# Designing a minibinder against a CdiI C-terminal domain-containing protein

The target is a CdiI C-terminal domain-containing protein from a Streptomycetaceae bacterium.

Target sequence: MRFNIKFTGETAEDDDLVAVGEITLGEDWERFHAPIDYWSTRDYEQSWRIALNRLVDGEEVSCLITSMFEAKYSNFLTIWPLYRIGNQVHVQNELLFPEDLDKPFNASEPWLSVGPRETVSDDGRPISEWVVSLDEVRRFLEGRDADPKS

Starting binder: MRELEEIIALLEEELRRGAEDGDERKVEVSDALLRALEVLGRSNPPSDEVRRLLRRFFRRNGGRSSYDKEDVRELIEVLKLVIRVEEDDE

All structures here are models, and every effect on binding is predicted from them rather than measured.

## 1. P46Y+R51I

This design is expected to be a weaker binder than the starting sequence, which remains the working design. In a binder loop, Y46 keeps proline's contact with target N75 and adds F76. On helix 3, I51 still lies against target F97 but cannot form arginine's salt bridges to E99 and D100. Losing those charge pairs probably outweighs the added aromatic contact.

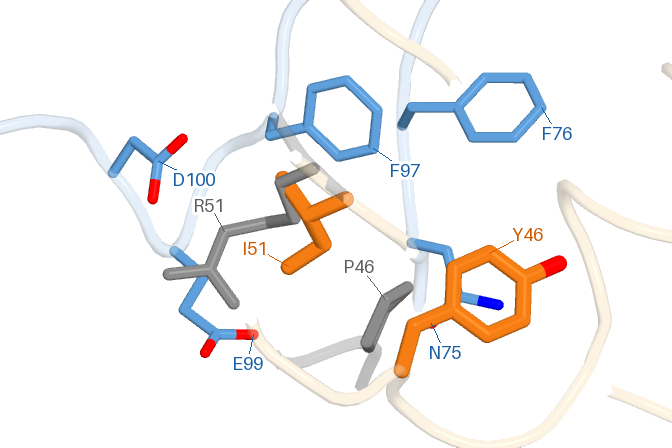
R51I and P46Y near target N75, F76, F97, E99 and D100, with old side chains gray, new ones orange and target residues blue. Throughout, dashed lines are the polar contacts of just the one model drawn; only those that persist from model to model count as bonds in the text.

## 2. L37F+R56Y+R60L

The prediction is about level, and the working design stays. F37, on helix 2, covers target F76 and L95 as leucine did. The helix 3 arginines give up salt bridges to target D122 and D123, but Y56 hydrogen-bonds to D123, and L60 rests against R125 and I127 without the like-charge clash with R125. Gains and losses may cancel.

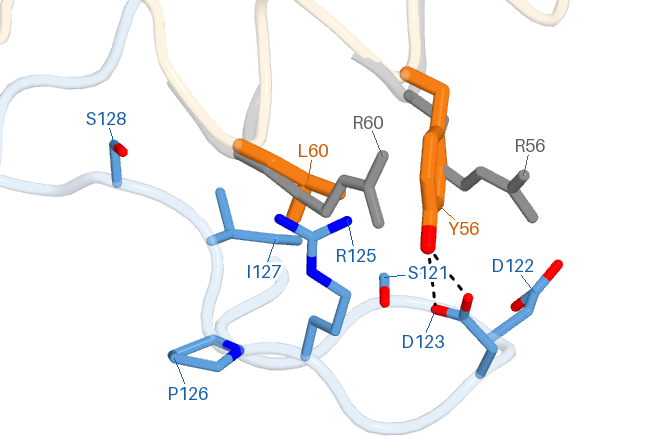
R60L and R56Y beside target S121, D122, D123, R125 and I127.

## 3. R55H+F58V

These helix 3 substitutions are predicted to stabilize the complex, and both enter the working design. R55 lay against target F97, whereas H55 contacts E94 and hydrogen-bonds to it. F58 met only target L95, while the smaller V58 fits against N93, E94 and L95. The pair seems to seat the helix more closely on this strand, though neither substitution can be credited alone.

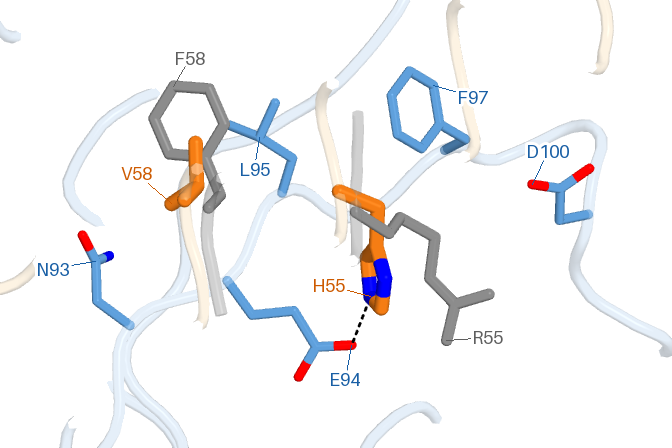
R55H and F58V with target N93, E94, L95 and F97.

## 4. L40Y+R42G+R51I

The design comes out far behind in the prediction and is dropped. On helix 2, L40 lay against target F76 and made a backbone hydrogen bond to N75; Y40 only grazes N75. G42 removes a side chain that scarcely reached target Y73. I51 again forfeits the salt bridges to target E99 and D100, so two separate anchors appear to loosen together.

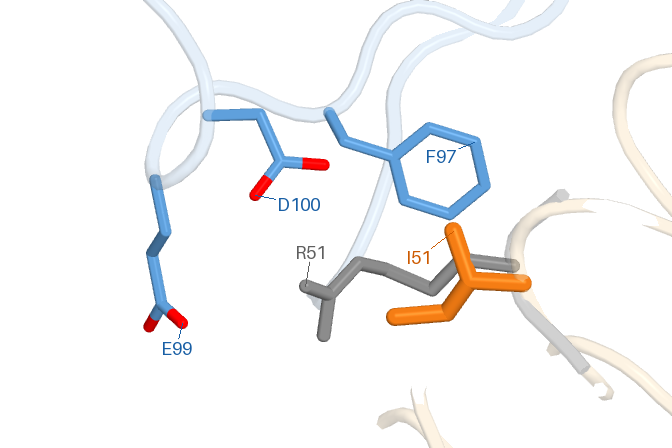
R51I next to target F97, E99 and D100.

## 5. L40N+P46R

This pair is predicted to be harmful and is not kept. Neither N40 nor R46 holds a lasting contact with the target, where leucine met F76 and proline met N75. Backbone hydrogen bonds from binder G41 and S43 to target N75 also disappear. A plausible reading is that nonpolar side chains hold this segment where its backbone can bond.

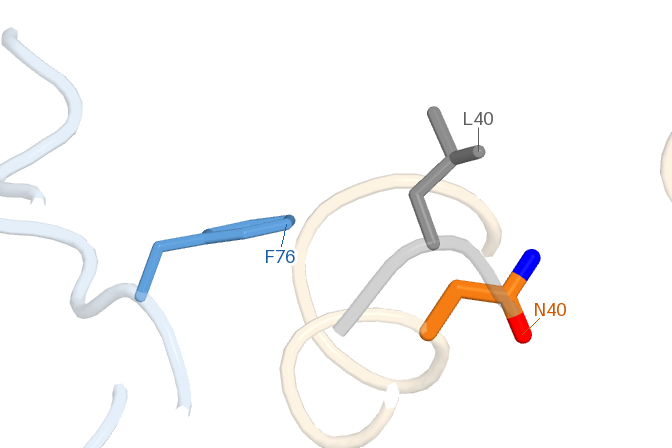
L40N near target F76.

## 6. N61H+R64T

The substitutions are predicted to be harmless but bring no gain, so the working design stands. At the end of helix 3, H61 only brushes target R125 and S128, much as asparagine brushed S128. In the following loop, T64 replaces a faint contact with target E30 by a backbone hydrogen bond. Neither original side chain had much contact to lose.

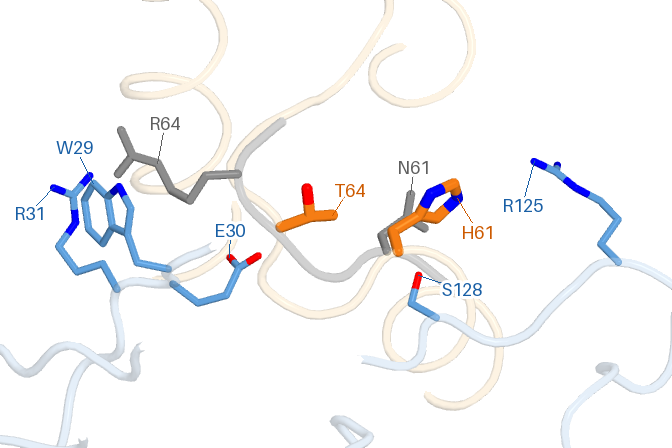
R64T and N61H near target E30, R125 and S128.

## 7. G41H+L54F

A weaker binder is expected, and the pair is set aside. G41, on helix 2, made a backbone-to-backbone hydrogen bond with target N75. H41 retains a backbone bond to N75 and adds contact with F69 and F76. On helix 3, F54 is as marginal against target L95 and F97 as leucine was. The contacts do not explain the decline, although histidine may be too bulky so near the target backbone.

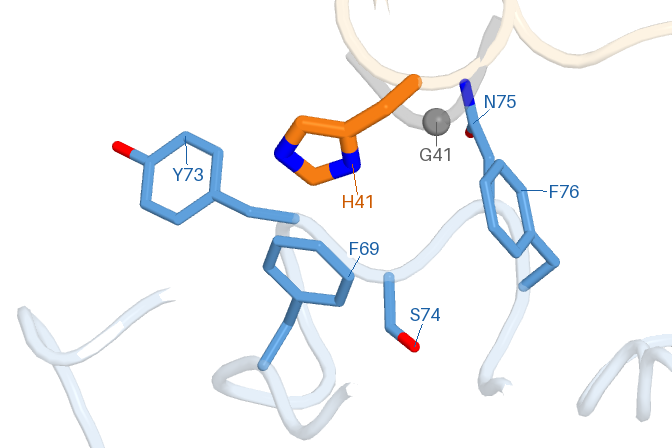
G41H among target F69, N75 and F76.

## 8. L34Y+R60E

These changes are predicted to destabilize the complex and are discarded. On helix 2, Y34 keeps target F32 and H33, exchanges R31 for E30 and hydrogen-bonds to N93. The charge reversal at binder position 60 gains a salt bridge to target R125 but turns the bridge to D123 into a repulsion. Binder D71 also loses its bridge to R125. With opposite target charges so close together, reversal may simply move the conflict; which substitution causes the decline is unclear.

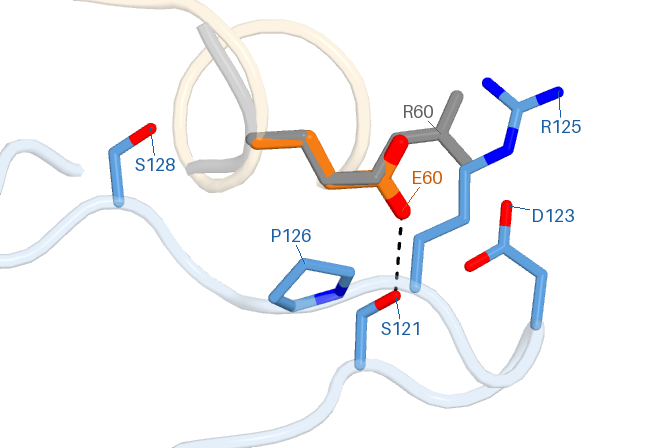
R60E with target S121, D123, R125 and S128.

## 9. L40N+R60Q

The result is expected to be a much weaker binder, leaving the working design unchanged. As in design 5, N40 leaves target F76, and the backbone bonds from binder G41 and S43 to target N75 vanish. Q60 replaces the salt bridge to target D123 with hydrogen bonds to S121 and D123. The recurring losses point toward position 40, though glutamine may add to the cost.

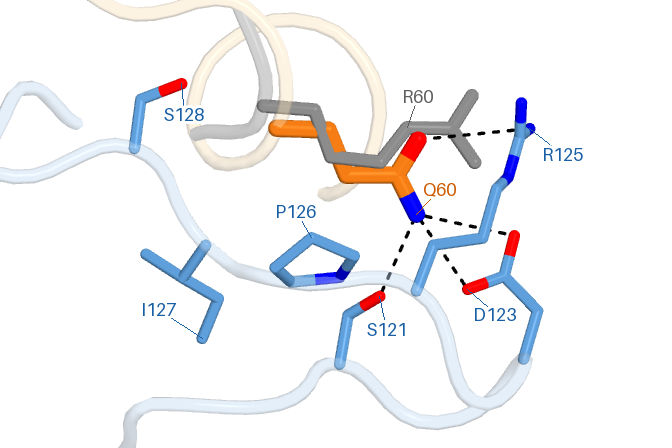
R60Q with target S121, D123, R125 and S128.

## 10. L37I+G41L

This design falls behind in the prediction and is not retained. I37 loses leucine's contact with target F76. L41 reaches target F76 and F97 but gives up the backbone bond to N75, and binder L40 lets go of both N75 and F76. As with histidine, a large residue at position 41 may crowd this site, and the branching of isoleucine near the backbone may also fit poorly.

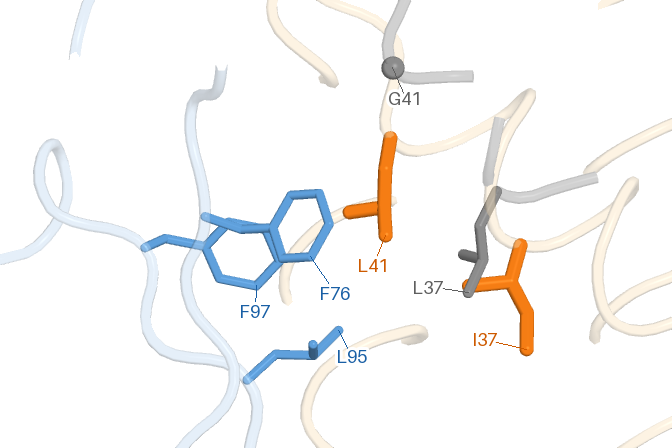
G41L and L37I near target F76, L95 and F97, with the old binder laid onto the new pose.

## 11. R56T+V58T

The two threonines are predicted to be harmful, and neither is kept. T56 loses arginine's salt bridge to target D122 and only skims S121 and D123. T58 has nearly valine's shape and still meets target N93, E94 and L95, but it brings a hydroxyl to a partly nonpolar surface. Either the lost charge or the added polarity could be responsible.

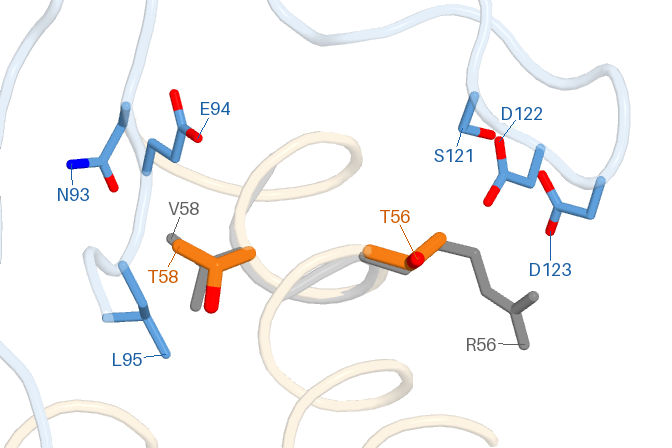
V58T and R56T with target N93, E94, L95, S121, D122 and D123.

## 12. G41A+R42L+N61K

This combination comes out ahead in the prediction and becomes the working design. A41 preserves the backbone-to-backbone bond with target N75 while its methyl group meets F69 and F76. L42 also rests on target F69, where arginine had only grazed Y73. K61 extends beyond asparagine's faint contact to reach target E30, N93 and W130, hydrogen-bonding to N93 and, through the backbone, to S128. Alanine seems small enough to add contact without crowding, but the credit belongs to the group.

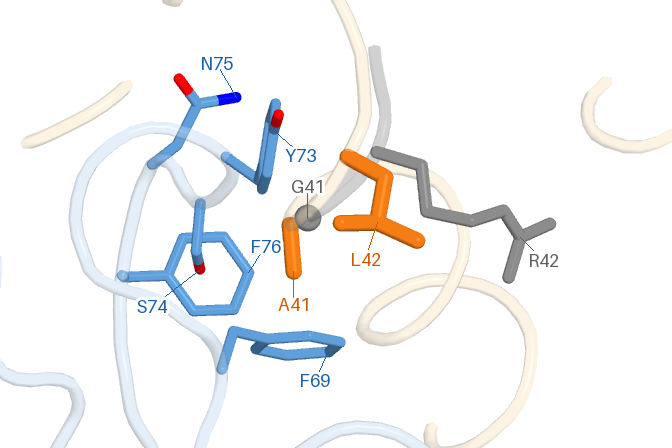
G41A and R42L beside target F69, Y73, N75 and F76.

## 13. V58W+R60Q+S65H

These substitutions are predicted to destabilize the complex greatly, and the working design holds. W58 contacts target N93 and L95 but loses E94, suggesting that a large ring fits this strand less well than valine. Q60 hydrogen-bonds to target R125 but lacks the salt bridge to D123. In the loop after helix 3, H65 loses serine's hydrogen bonds to target E30.

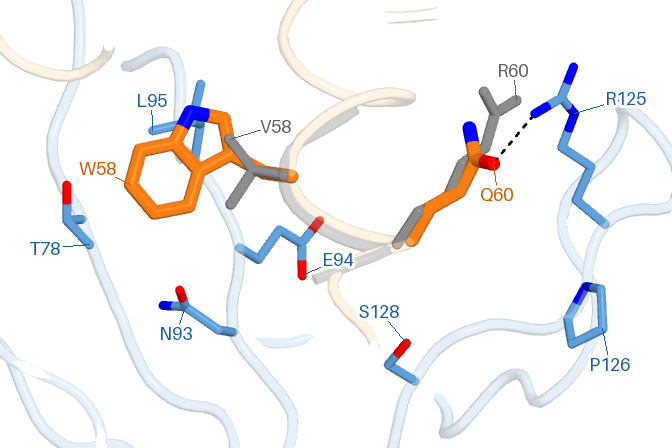
R60Q and V58W with target N93, E94, L95, R125 and S128.

## 14. D31Q+R59Y

A far weaker binder is expected, so the pair is dropped. On helix 2, Q31 loses aspartate's salt bridge to target R31. On helix 3, R59 hydrogen-bonded to target Q92, lay along E94 and I127, and paired with E118; Y59 retains only a backbone bond to S128. Binder H55 also separates from target E94. Tyrosine apparently cannot replace the long, charged side chain that tied this network together.

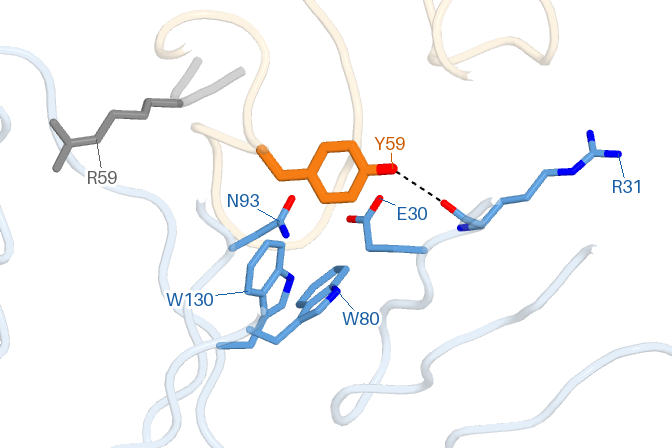
R59Y with target E30, R31, W80, N93 and W130, the old binder laid onto the new pose.

## 15. R51F+R56Y+G62F

The three aromatics are predicted to be very harmful together and are not carried forward. F51 contacts target N75 and F97 but, like isoleucine, cannot pair with E99 and D100. Y56 trades salt bridges to target D122 and D123 for a hydrogen bond to D122. In the loop, F62 merely brushes target S128. Ring contacts seem a poor exchange for charge pairs at these acidic sites.

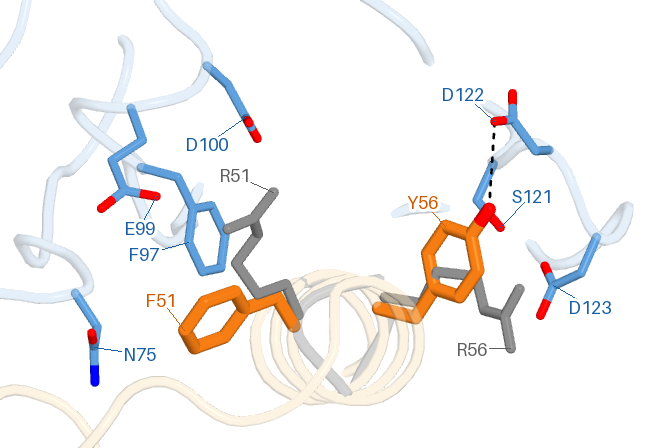
R51F and R56Y with target N75, F97, E99, D100, D122 and D123.

## 16. L40F+L42Q+R60E

The predicted effect is roughly neutral, and the working design remains. Unlike tyrosine or asparagine, F40 preserves the contact with target F76 and the backbone bond to N75. Q42 still lies against target F69. E60 again pairs with target R125 instead of D123. This suggests that position 60 can tolerate either charge, and that position 40 accepts a ring if the contacts survive.

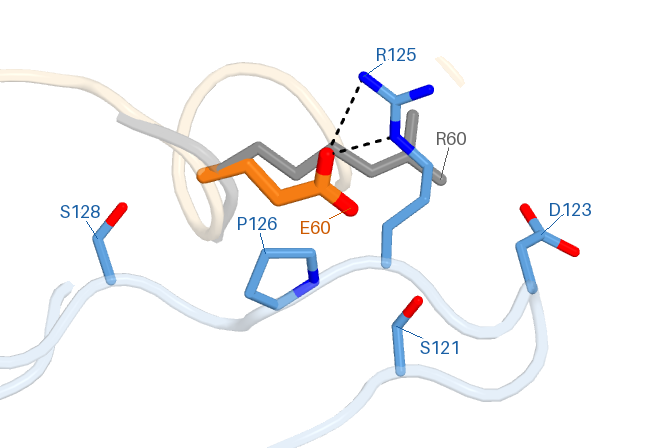
R60E near target S121, D123, R125 and S128.

## 17. S30R+P46L

This design is expected to be a stronger binder and takes over as the working design. On helix 2, S30 had no lasting contact, whereas R30 forms a salt bridge with target E30 and a hydrogen bond to the backbone of target R31. L46 adds target F76 to proline's contact with N75, although Y46 did so too in an unfavorable pairing. Binder K61 loses its contact with target E30 and its bond to N93, and R60 its bridge to D123, but the new interactions evidently compensate.

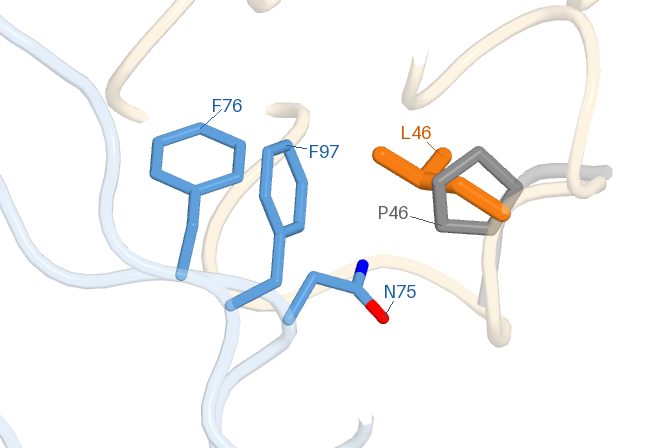
P46L beside target N75, F76 and F97.

## 18. D31N+N44D

The prediction hardly moves, so neither substitution is adopted. N31 loses the salt bridge to target R31, while the loop residue D44 keeps the backbone hydrogen bond to target N75. That bridge appears dispensable here, which makes R59Y the likelier source of the loss in design 14.

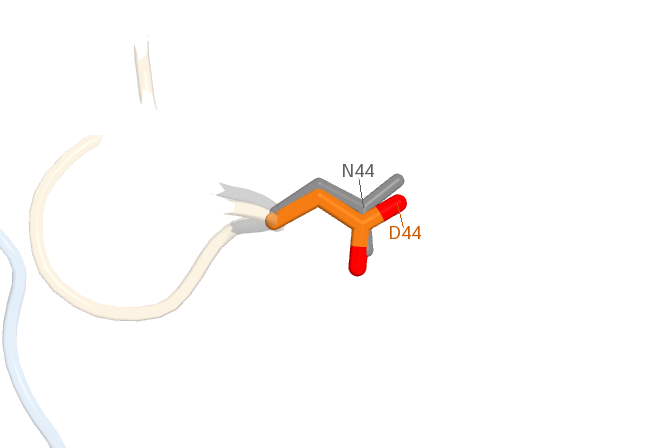
N44D, with no target residue close enough to be drawn.

## 19. L54I+R56Y

This pair comes out behind in the prediction and is left out. I54 meets target F76 and L95 just as leucine does. Y56 makes no lasting contact, giving up the salt bridges to target D122 and D123, and binder H55 loses its hydrogen bond to target E94. Tyrosine was tolerated in design 2, where it bonded to D123, so its effect probably depends on its surroundings.

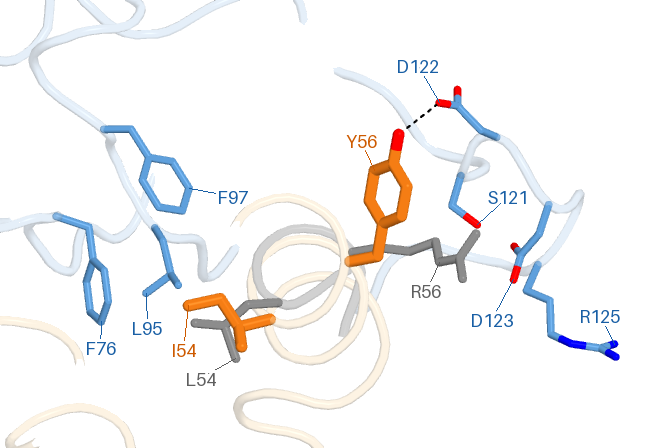
R56Y and L54I with target F76, L95, D122, D123 and R125.

## What the predictions favor

Design 17 is the best overall, carrying S30R+G41A+R42L+P46L+R55H+F58V+N61K. It is expected to be a far stronger binder than the start, and its interface is modelled with confidence.

Final binder: MRELEEIIALLEEELRRGAEDGDERKVEVRDALLRALEVLALSNPLSDEVRRLLHRFVRRKGGRSSYDKEDVRELIEVLKLVIRVEEDDE

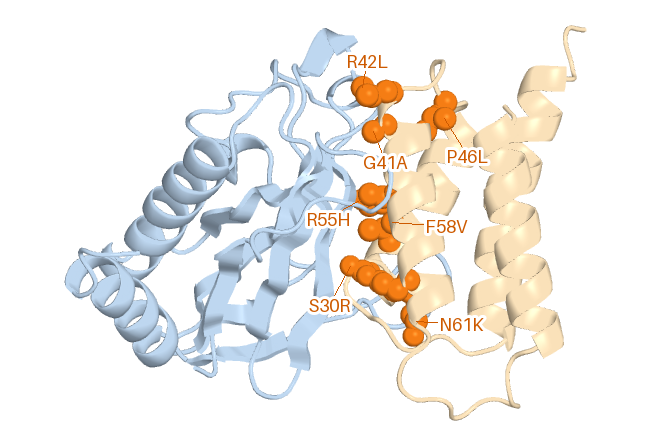
The whole final complex, with the target pale blue, the binder pale orange and side chains that differ from the start as orange spheres.

The predictions favor nonpolar side chains over target F69, F76 and L95: leucine at binder positions 37, 40, 42, 46 and 54, alanine at 41 and valine at 58. Phenylalanine appears tolerable at 37 and 40, as does glutamine at 42. The binder backbone from 40 to 44 should stay within hydrogen-bonding reach of target N75.

Around this patch, the target's acidic residues favor positive charge and hydrogen bonding. Binder R51 pairs with target E99 and D100, R59 with E118, R56 with D122 and D123, and R30 with E30, while H55 hydrogen-bonds to target E94. Binder positions 31, 60 and 64 look more permissive.

Because the substitutions came in groups, the rules for single positions are inferences. The predictions argue against removing arginine from binder positions 51 or 59 and, less consistently, 56. They also disfavor asparagine or tyrosine at 40, large residues at 41, and bulky or polar replacements for valine at 58.